Designing a nanobody against a Streptomyces restriction endonuclease

The site on this Streptomyces restriction endonuclease posed a problem of mixed chemistry. Its helices displayed hydrophobic side chains among arginines and glutamates, so a binder had to cover nonpolar surface while accommodating charges of both signs. Every structure and outcome here was computed, and none was measured in an assay.

Target sequence: MSHHTVRHDPAGRADWELPLDREHHIALAKAVLGWSAKSDVPAADCEQIALQLSDHARLVADEIQRRVDQLPRNSQRELCEIVLREAARRLSTAVHGTVRCAQDRARLVRALYERLGSLSESPAATEAGPSAAC

Starting nanobody: QVQLQESGGGLVQAGGSLRLSCAASAAIDDDWLMGWYRQAPGKERAAAAAANISGGTTAADSVKGRFTISRDNAKNTVYLQMNSLKPEDTAVYYCAAFHFFDNGELYWGQGTQVTVSS

In silico complex, binder last:
């Protein structure tokens, strides 16, 4: 039997070679963030979604860490390490079956993807200047 | 845009205590990661104590157990309590803030001088 894990693969072939199912999880995060604080979402569904988003956040954080390890020591690397440390702290807390918890994990997934995207757009450290503006 | 203003620095004898304050110009909530950095003469700026606002704290090994970060949301203020001060703690201390969910930059205060005499 059976399906150990069910995933939709929008590209049909890419997810087992790539560590991330980006489009599905971004769409899920966006939907969750659209819930109001008084949404009538069953606690079990909130918990399951929060767990799914947490698992995905760990995968994205692992990819960011792998790319950060290839960066020279500069302000971009330092900022990413701060984000990864904070993400790890948030992921170490218990998951609850609340809209707030699911939304917290959705925001975490979005923040990690924004960081990952910035790493993909700056492969040459031409922005290795001082961080005096920061 | 957030502006940060440090205060509370000064001259203190070794073994003494000091509390730094950092007032923010806008409301800060649990999604703001705030920390204290320091720069000693001739050295790079380094983390002195870094903590997020959501209740977790960390400290650099050299200040572990001696420095504690806390905050008062009603006053939009973050504190650094420094105990058992040593001459090597002499530095300019900077408050820094970063909104975790915004893909923004660190905001820095102007710095406050702490001098620890032996």
């Amino acid at each position: 039997m059976s399906h150990h894990t069910v995933r939709h693969d929008p590209a049909g072939r890419a997810d087992w070679e790539l560590p991330l199912d980006r489009e599905h999880h971004i769409a899920l995060a966006k939907a969750v963030l659209g819930w109001s604080a008084k949404s009538d979402v069953p606690a079990a569904d909130c918990e399951q979604i929060a767990l799914q988003l947490s698992d995905h956040a760990r995968l994205v954080a692992d990819e960011i860490q792998r790319r950060v390890d290839q960066l020279p020591r500069n302000s971009q690397r330092e900022l990413c390490e701060i984000v990864l440390r904070e993400a790890a702290r948030r992921l170490s807390t218990a998951v609850h079956g609340t809209v707030r918890c699911a939304q917290d994990r959705a925001r975490l997934v979005r923040a990690l993807y924004e960081r990952l995207g910035s790493l993909s757009e700056s492969p040459a450290a031409t922005e290795a200047g001082p961080s005096a503006a920061c | 845009q957030v502006q940060l203003q440090e205060s509370g620095g000064g001259l203190v004898q070794a073994g003494g205590s000091l509390r730094l304050s950092c007032a923010a110009s806008a409301a800060i909530d649990d999604d703001w990661l705030m920390g204290w950095y320091r720069q000693a003469p001739g050295k790079e700026r380094a983390a002195a104590a870094a903590a997020n606002i959501s209740g977790g704290t960390t400290a650099a090994d050299s200040v572990k157990g001696r420095f504690t970060i806390s905050r008062d949301n009603a006053k939009n203020t973050v504190y650094l309590q420094m105990n058992s001060l040593k001459p090597e703690d002499t530095a300019v201390y900077y408050c820094a803030a970063f909104h975790f969910f915004d893909n923004g930059e660190l905001y820095w205060g102007q710095g406050t001088q702490v001098t620890v005499s032996s």

Residues were numbered sequentially along each chain, without an antibody numbering scheme. At the start, the binder's CDR3 laid Phe98, Phe100 and Phe101 against the helices, while CDR1 and CDR2 supplied most of the polar contacts. Each design was made from, and compared with, the best one so far, called the baseline. Swaps always refer to the binder.

The Phe101Arg variant was predicted to lose affinity. The CDR3 ring had rested against the target's Arg90, Arg107 and Ala111, and the variant could not be placed with confidence. Putting a positive charge between two arginines, while removing a flat packing surface, was a plausible cause.

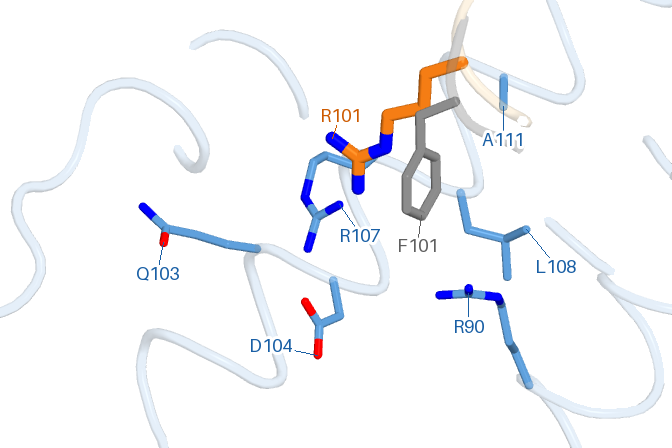
Phe101Arg laid onto the earlier pose near target Arg90, Arg107 and Ala111, with the old side chain gray, the new one orange and target residues blue. Throughout, dashed lines are the polar contacts of just the one model drawn; the discussion ignores those that don't recur across predictions.

For Asn103Asp, also in CDR3, the computed result was parity with the baseline. The asparagine's hydrogen bond to target Arg115 disappeared, and the aspartate sat near the like charge of Glu114. Binder Phe98 picked up contact with Arg115, which may have compensated.

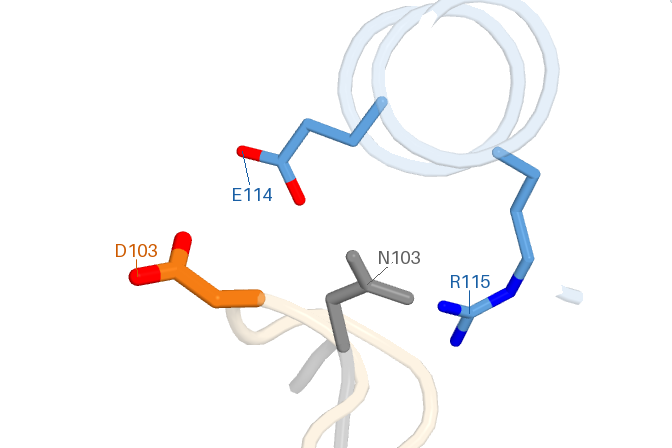
Asn103Asp with target Glu114 and Arg115.

With Asn52Asp and Ile53Tyr together in CDR2, predicted affinity roughly matched the baseline. Asn52 had hydrogen-bonded to target Glu86 and leaned on Arg89. Aspartate formed a salt bridge with Arg89 but brought its charge close to Glu86, an apparent trade of attraction against repulsion. Neither residue at 53 touched the target consistently.

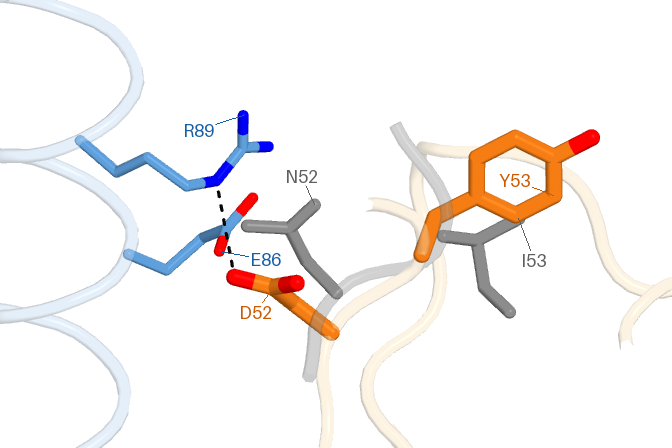
Asn52Asp and Ile53Tyr with target Glu86 and Arg89.

With Asp31Val in CDR1, the binder was expected to underperform the baseline by a wide margin. The aspartate had formed salt bridges with target Arg90 and Arg107, and no reliable pose emerged without it. Valine, small and uncharged, probably offered these long side chains little in exchange.

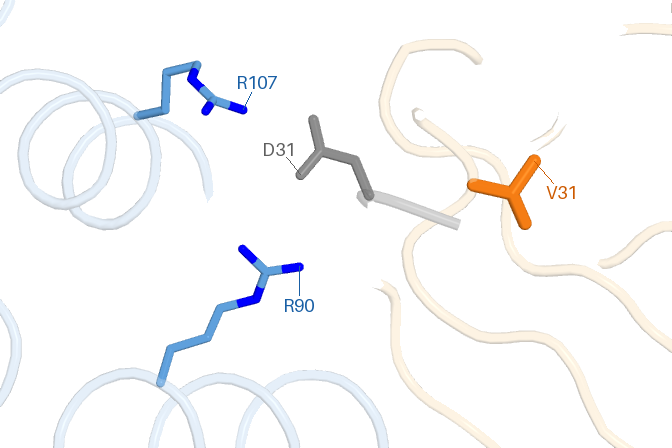
Asp31Val laid onto the earlier pose beside target Arg90 and Arg107.

In a word, the prediction for Phe101Tyr was neutral. Tyrosine preserved the packing against target Arg90, Arg107 and Ala111 and added a hydrogen bond to Arg90. The shared aromatic ring seemed to matter more than the extra bond, and the baseline kept phenylalanine.

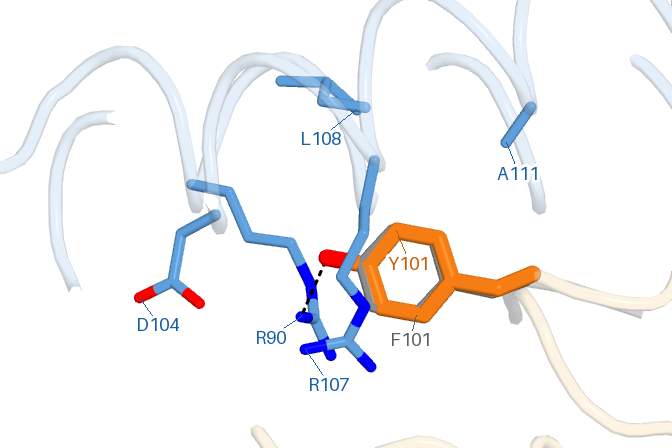
Phe101Tyr with target Arg90, Arg107 and Ala111.

Modelled affinity after Phe101Gln stood below the baseline's. The ring's contacts with the target's two arginines and Ala111 gave way to an uncertain pose. Because glutamine is uncharged, repulsion alone could not account for the losses at this position, and the missing ring was the likelier common cause.

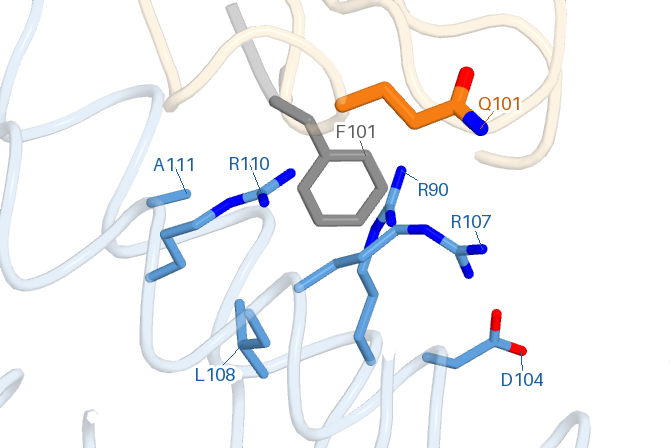
Phe101Gln with target Arg90, Arg107 and Ala111.

The design combining Gly56Asp and Phe100Val lost predicted affinity. Gly56 in CDR2 had made no lasting contact, whereas Phe100 had reached across target Val83, Glu86, Ala87, Arg90 and Leu108. The new complex was too uncertain to interpret. Valine would cover less of that patch, but the two swaps were not separated.

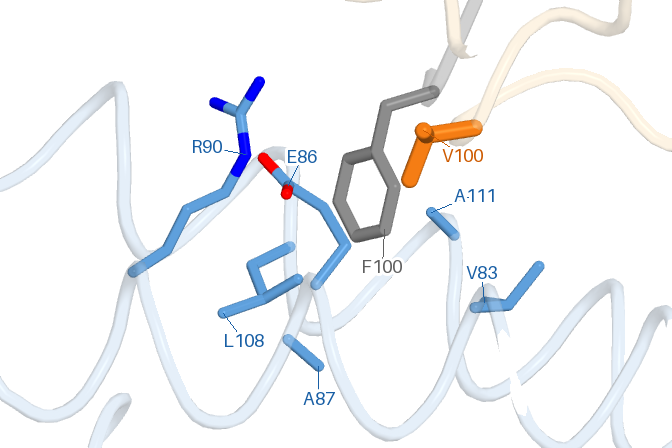
Phe100Val with target Val83, Glu86, Ala87, Arg90 and Leu108.

Computed binding for Asn103Lys came out on a par with the baseline. Lysine only grazed target Glu114 and Arg115, without the original hydrogen bond. Elsewhere, the binder's Asp31 lost its salt bridge to Arg107 and its Phe101 lost touch with Ala111. Tolerance of either charge suggested that position 103 contributed little.

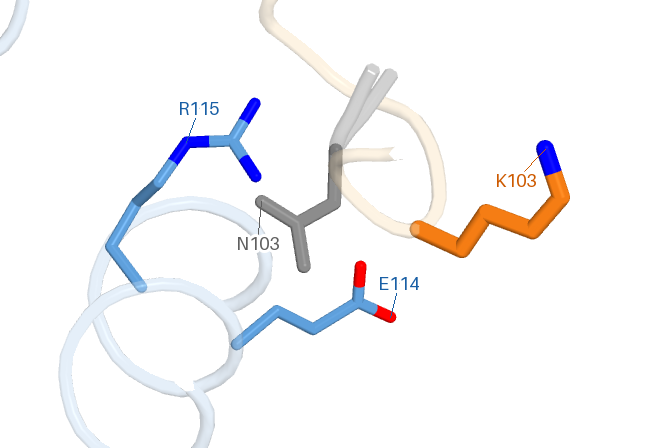
Asn103Lys with target Glu114 and Arg115.

For Asp31Trp, predicted affinity about matched the baseline. The salt bridges were replaced by packing against target Arg90, Arg107 and Leu108. Binder Phe100 exchanged contact with Arg90 for Ala111, Leu106 reached target Leu79, and Asn103 lost its bond to Arg115. A broad indole can stack against arginine, which might explain why it substituted for the charge when valine could not.

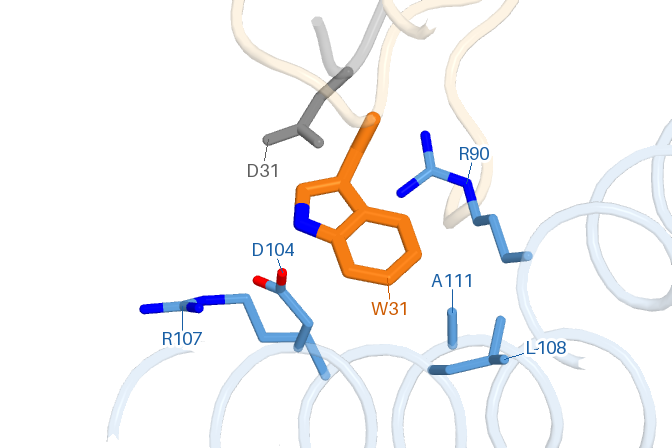
Asp31Trp with target Arg90, Arg107 and Leu108.

Carrying both Phe100Tyr and Asn103Leu, the binder was expected to fall short of the baseline. No dependable pose showed what became of the ring's packing or the asparagine's bond to target Arg115. Since position 103 had tolerated other swaps, suspicion fell on a hydroxyl entering the partly nonpolar patch around 100, though leucine could not be ruled out.

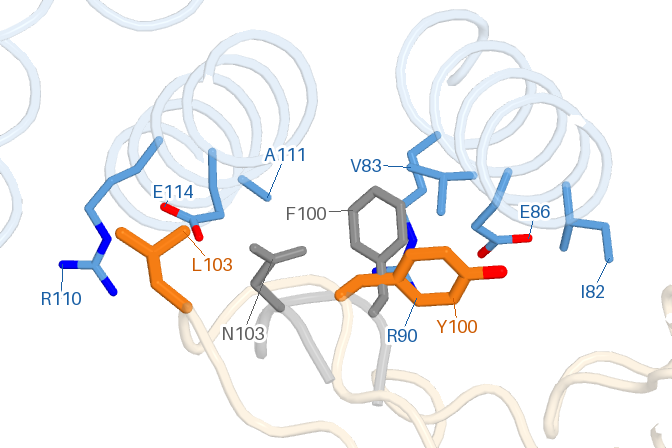
Phe100Tyr and Asn103Leu with target Val83, Glu86, Arg90 and Glu114.

The computed verdict on Ile53Tyr with Phe98Leu was, in a word, better. Phe98 had packed against target Leu79 and Val83, while leucine only brushed these and Arg115. Tyr53 again made no steady contact. Binder Phe100 gained a backbone hydrogen bond to Arg115, and Ser54 lost its bond to Arg89. A smaller residue at 98 may have let CDR3 settle differently, but neither swap was tested alone. Both entered the baseline.

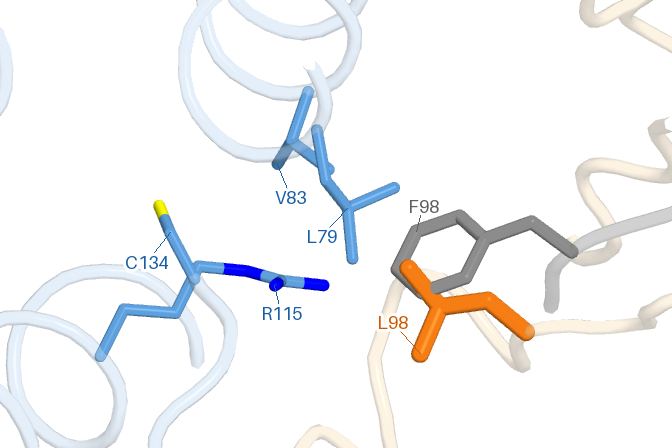
Phe98Leu with target Leu79, Val83 and Arg115.

Predicted affinity after Gly104Pro stood above that of this new baseline. The CDR3 glycine had had no regular partner. With proline, the backbone hydrogen-bonded to that of target Cys134, and neighboring Glu105 packed against target Ala133. Proline restricts backbone motion and may have held the loop in a shape suited to the target's C-terminal tail. The swap was carried forward.

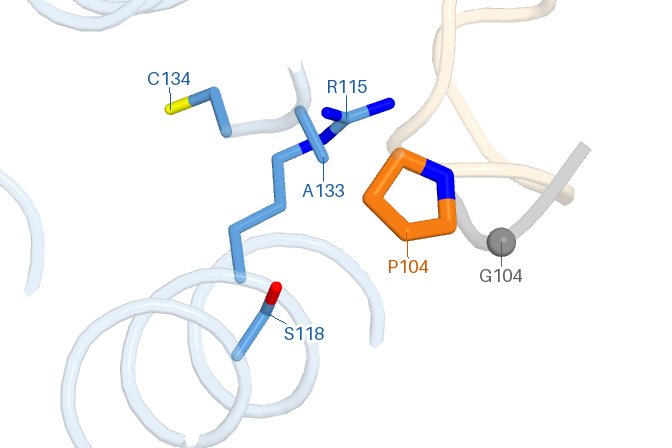
Gly104Pro with target Ser118, Ala133 and Cys134.

The variant with Ser54Trp and Phe100Leu suffered a large predicted loss of affinity. Ser54 in CDR2 had scarcely reached target Arg89, while Phe100 had provided broad packing and the backbone bond to Arg115. The variant had no trustworthy pose. Lost ring surface, added tryptophan bulk or both could have been responsible.

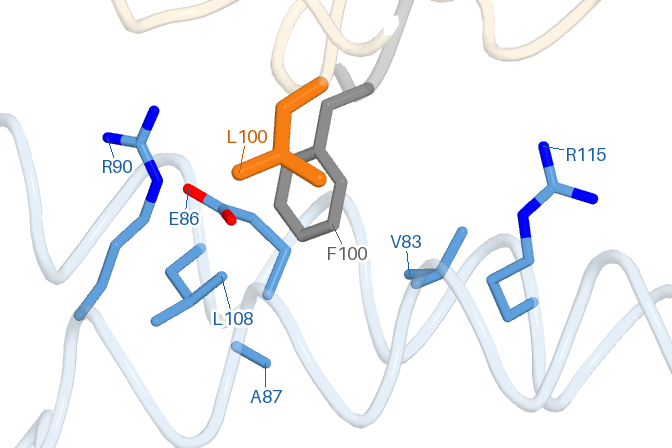
Phe100Leu with target Val83, Glu86, Ala87, Arg90, Leu108 and Arg115.

For Glu105Ala, the computed result was a steep drop from the baseline. The CDR3 glutamate had packed against target Ala133, and alanine made no steady contact. So small a change in contacts did not explain so large a loss. An effect on loop shape, or on overall charge facing an arginine-rich site, was possible.

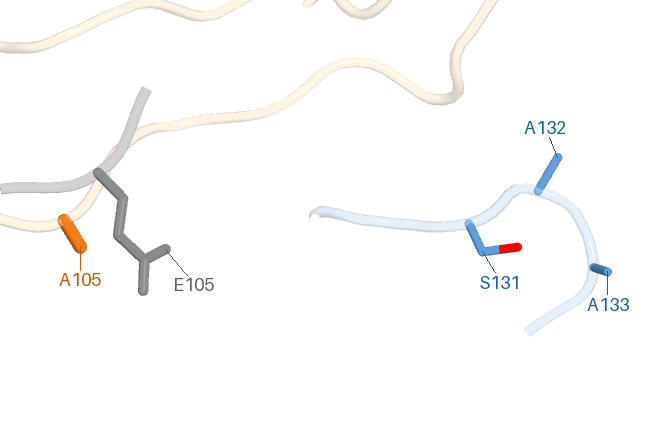
Glu105Ala with target Ser131, Ala132 and Ala133.

With Phe101Thr, predicted affinity decreased sharply. Threonine kept contact with target Arg107 and made a backbone hydrogen bond to Arg110, but gave up the packing on Arg90. Binder Asp31 regained a salt bridge to Arg90, yet His99 and Phe100 lost their backbone bonds to Arg115, and Glu105 left Ala133. The ring apparently helped to position the rest of CDR3.

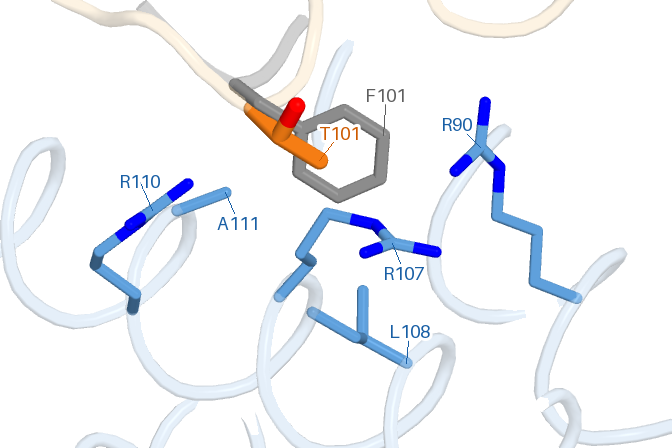
Phe101Thr with target Arg90, Arg107 and Arg110.

With His99Asn in CDR3, the binder was expected to outbind the baseline. Both residues hydrogen-bonded to target Arg115 through the backbone, so the local contacts did not explain the gain. Over in CDR1, Asp30 acquired a salt bridge with target Arg89, perhaps through a small shift in the pose. Asn99 joined the baseline.

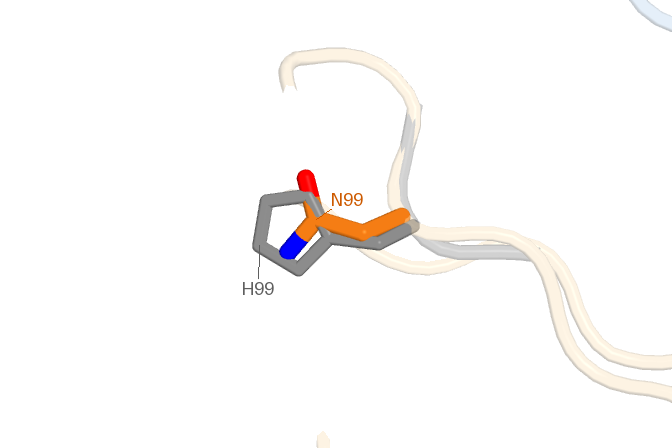
His99Asn, with no target residue close enough to be drawn.

The prediction for Asn52Asp on its own was, in short, much worse. As before, the hydrogen bond to target Glu86 gave way to like charges close together and a salt bridge with Arg89. This time binder Asp30 also lost its salt bridges to Arg89 and Arg90, and framework Ala47 lost its backbone bond to target Glu78. The trade that had seemed neutral alongside Ile53Tyr in the starting binder may have cost more once Asp30 was already engaging Arg89.

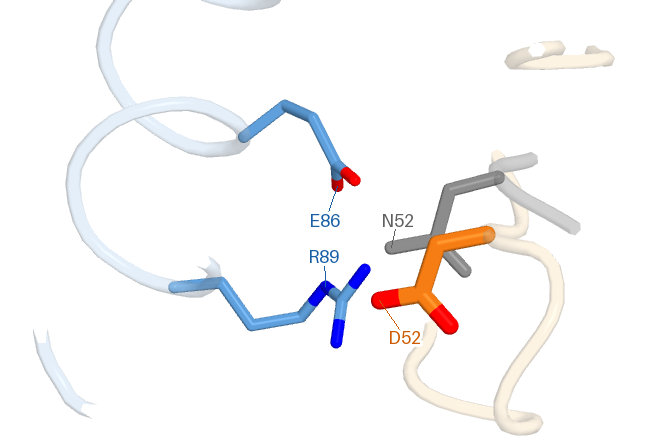
Asn52Asp with target Glu86 and Arg89.

The best design overall therefore carried Ile53Tyr, Phe98Leu, His99Asn and Gly104Pro. Its predicted binding was far better than that of the starting nanobody, although the modelled interface was only moderately confident.

Final nanobody: QVQLQESGGGLVQAGGSLRLSCAASAAIDDDWLMGWYRQAPGKERAAAAAANYSGGTTAADSVKGRFTISRDNAKNTVYLQMNSLKPEDTAVYYCAALNFFDNPELYWGQGTQVTVSS

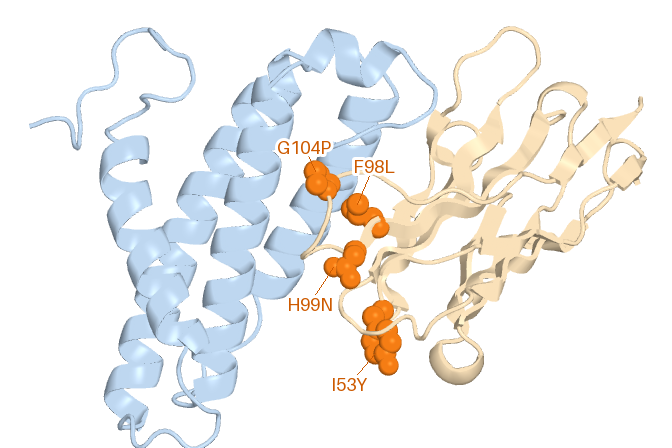
The final complex, with the target pale blue, the binder pale orange and the side chains that differ from the start as orange spheres.

The predictions favored an aromatic ring at binder position 101, phenylalanine or tyrosine, against target Arg90, Arg107 and Ala111. They also favored keeping Phe100 over Val83, Ala87 and Leu108, although every replacement there came with a second swap. In CDR1, Asp30 paired with the target's Arg89 and Arg90, and position 31 suited either an acid or a broad ring beside Arg107. Neutral Asn52 was the safer partner for target Glu86.

Around that core, the models preferred Tyr53 and Leu98 as a pair, Asn99 with the CDR3 backbone bonded to target Arg115, and Pro104 and Glu105 toward the target's tail. Position 103 accepted either charge without benefit. The changes to avoid, on these predictions, were non-aromatic residues at 101, valine at 31, alanine at 105 and, in the improved binder, an acid at 52.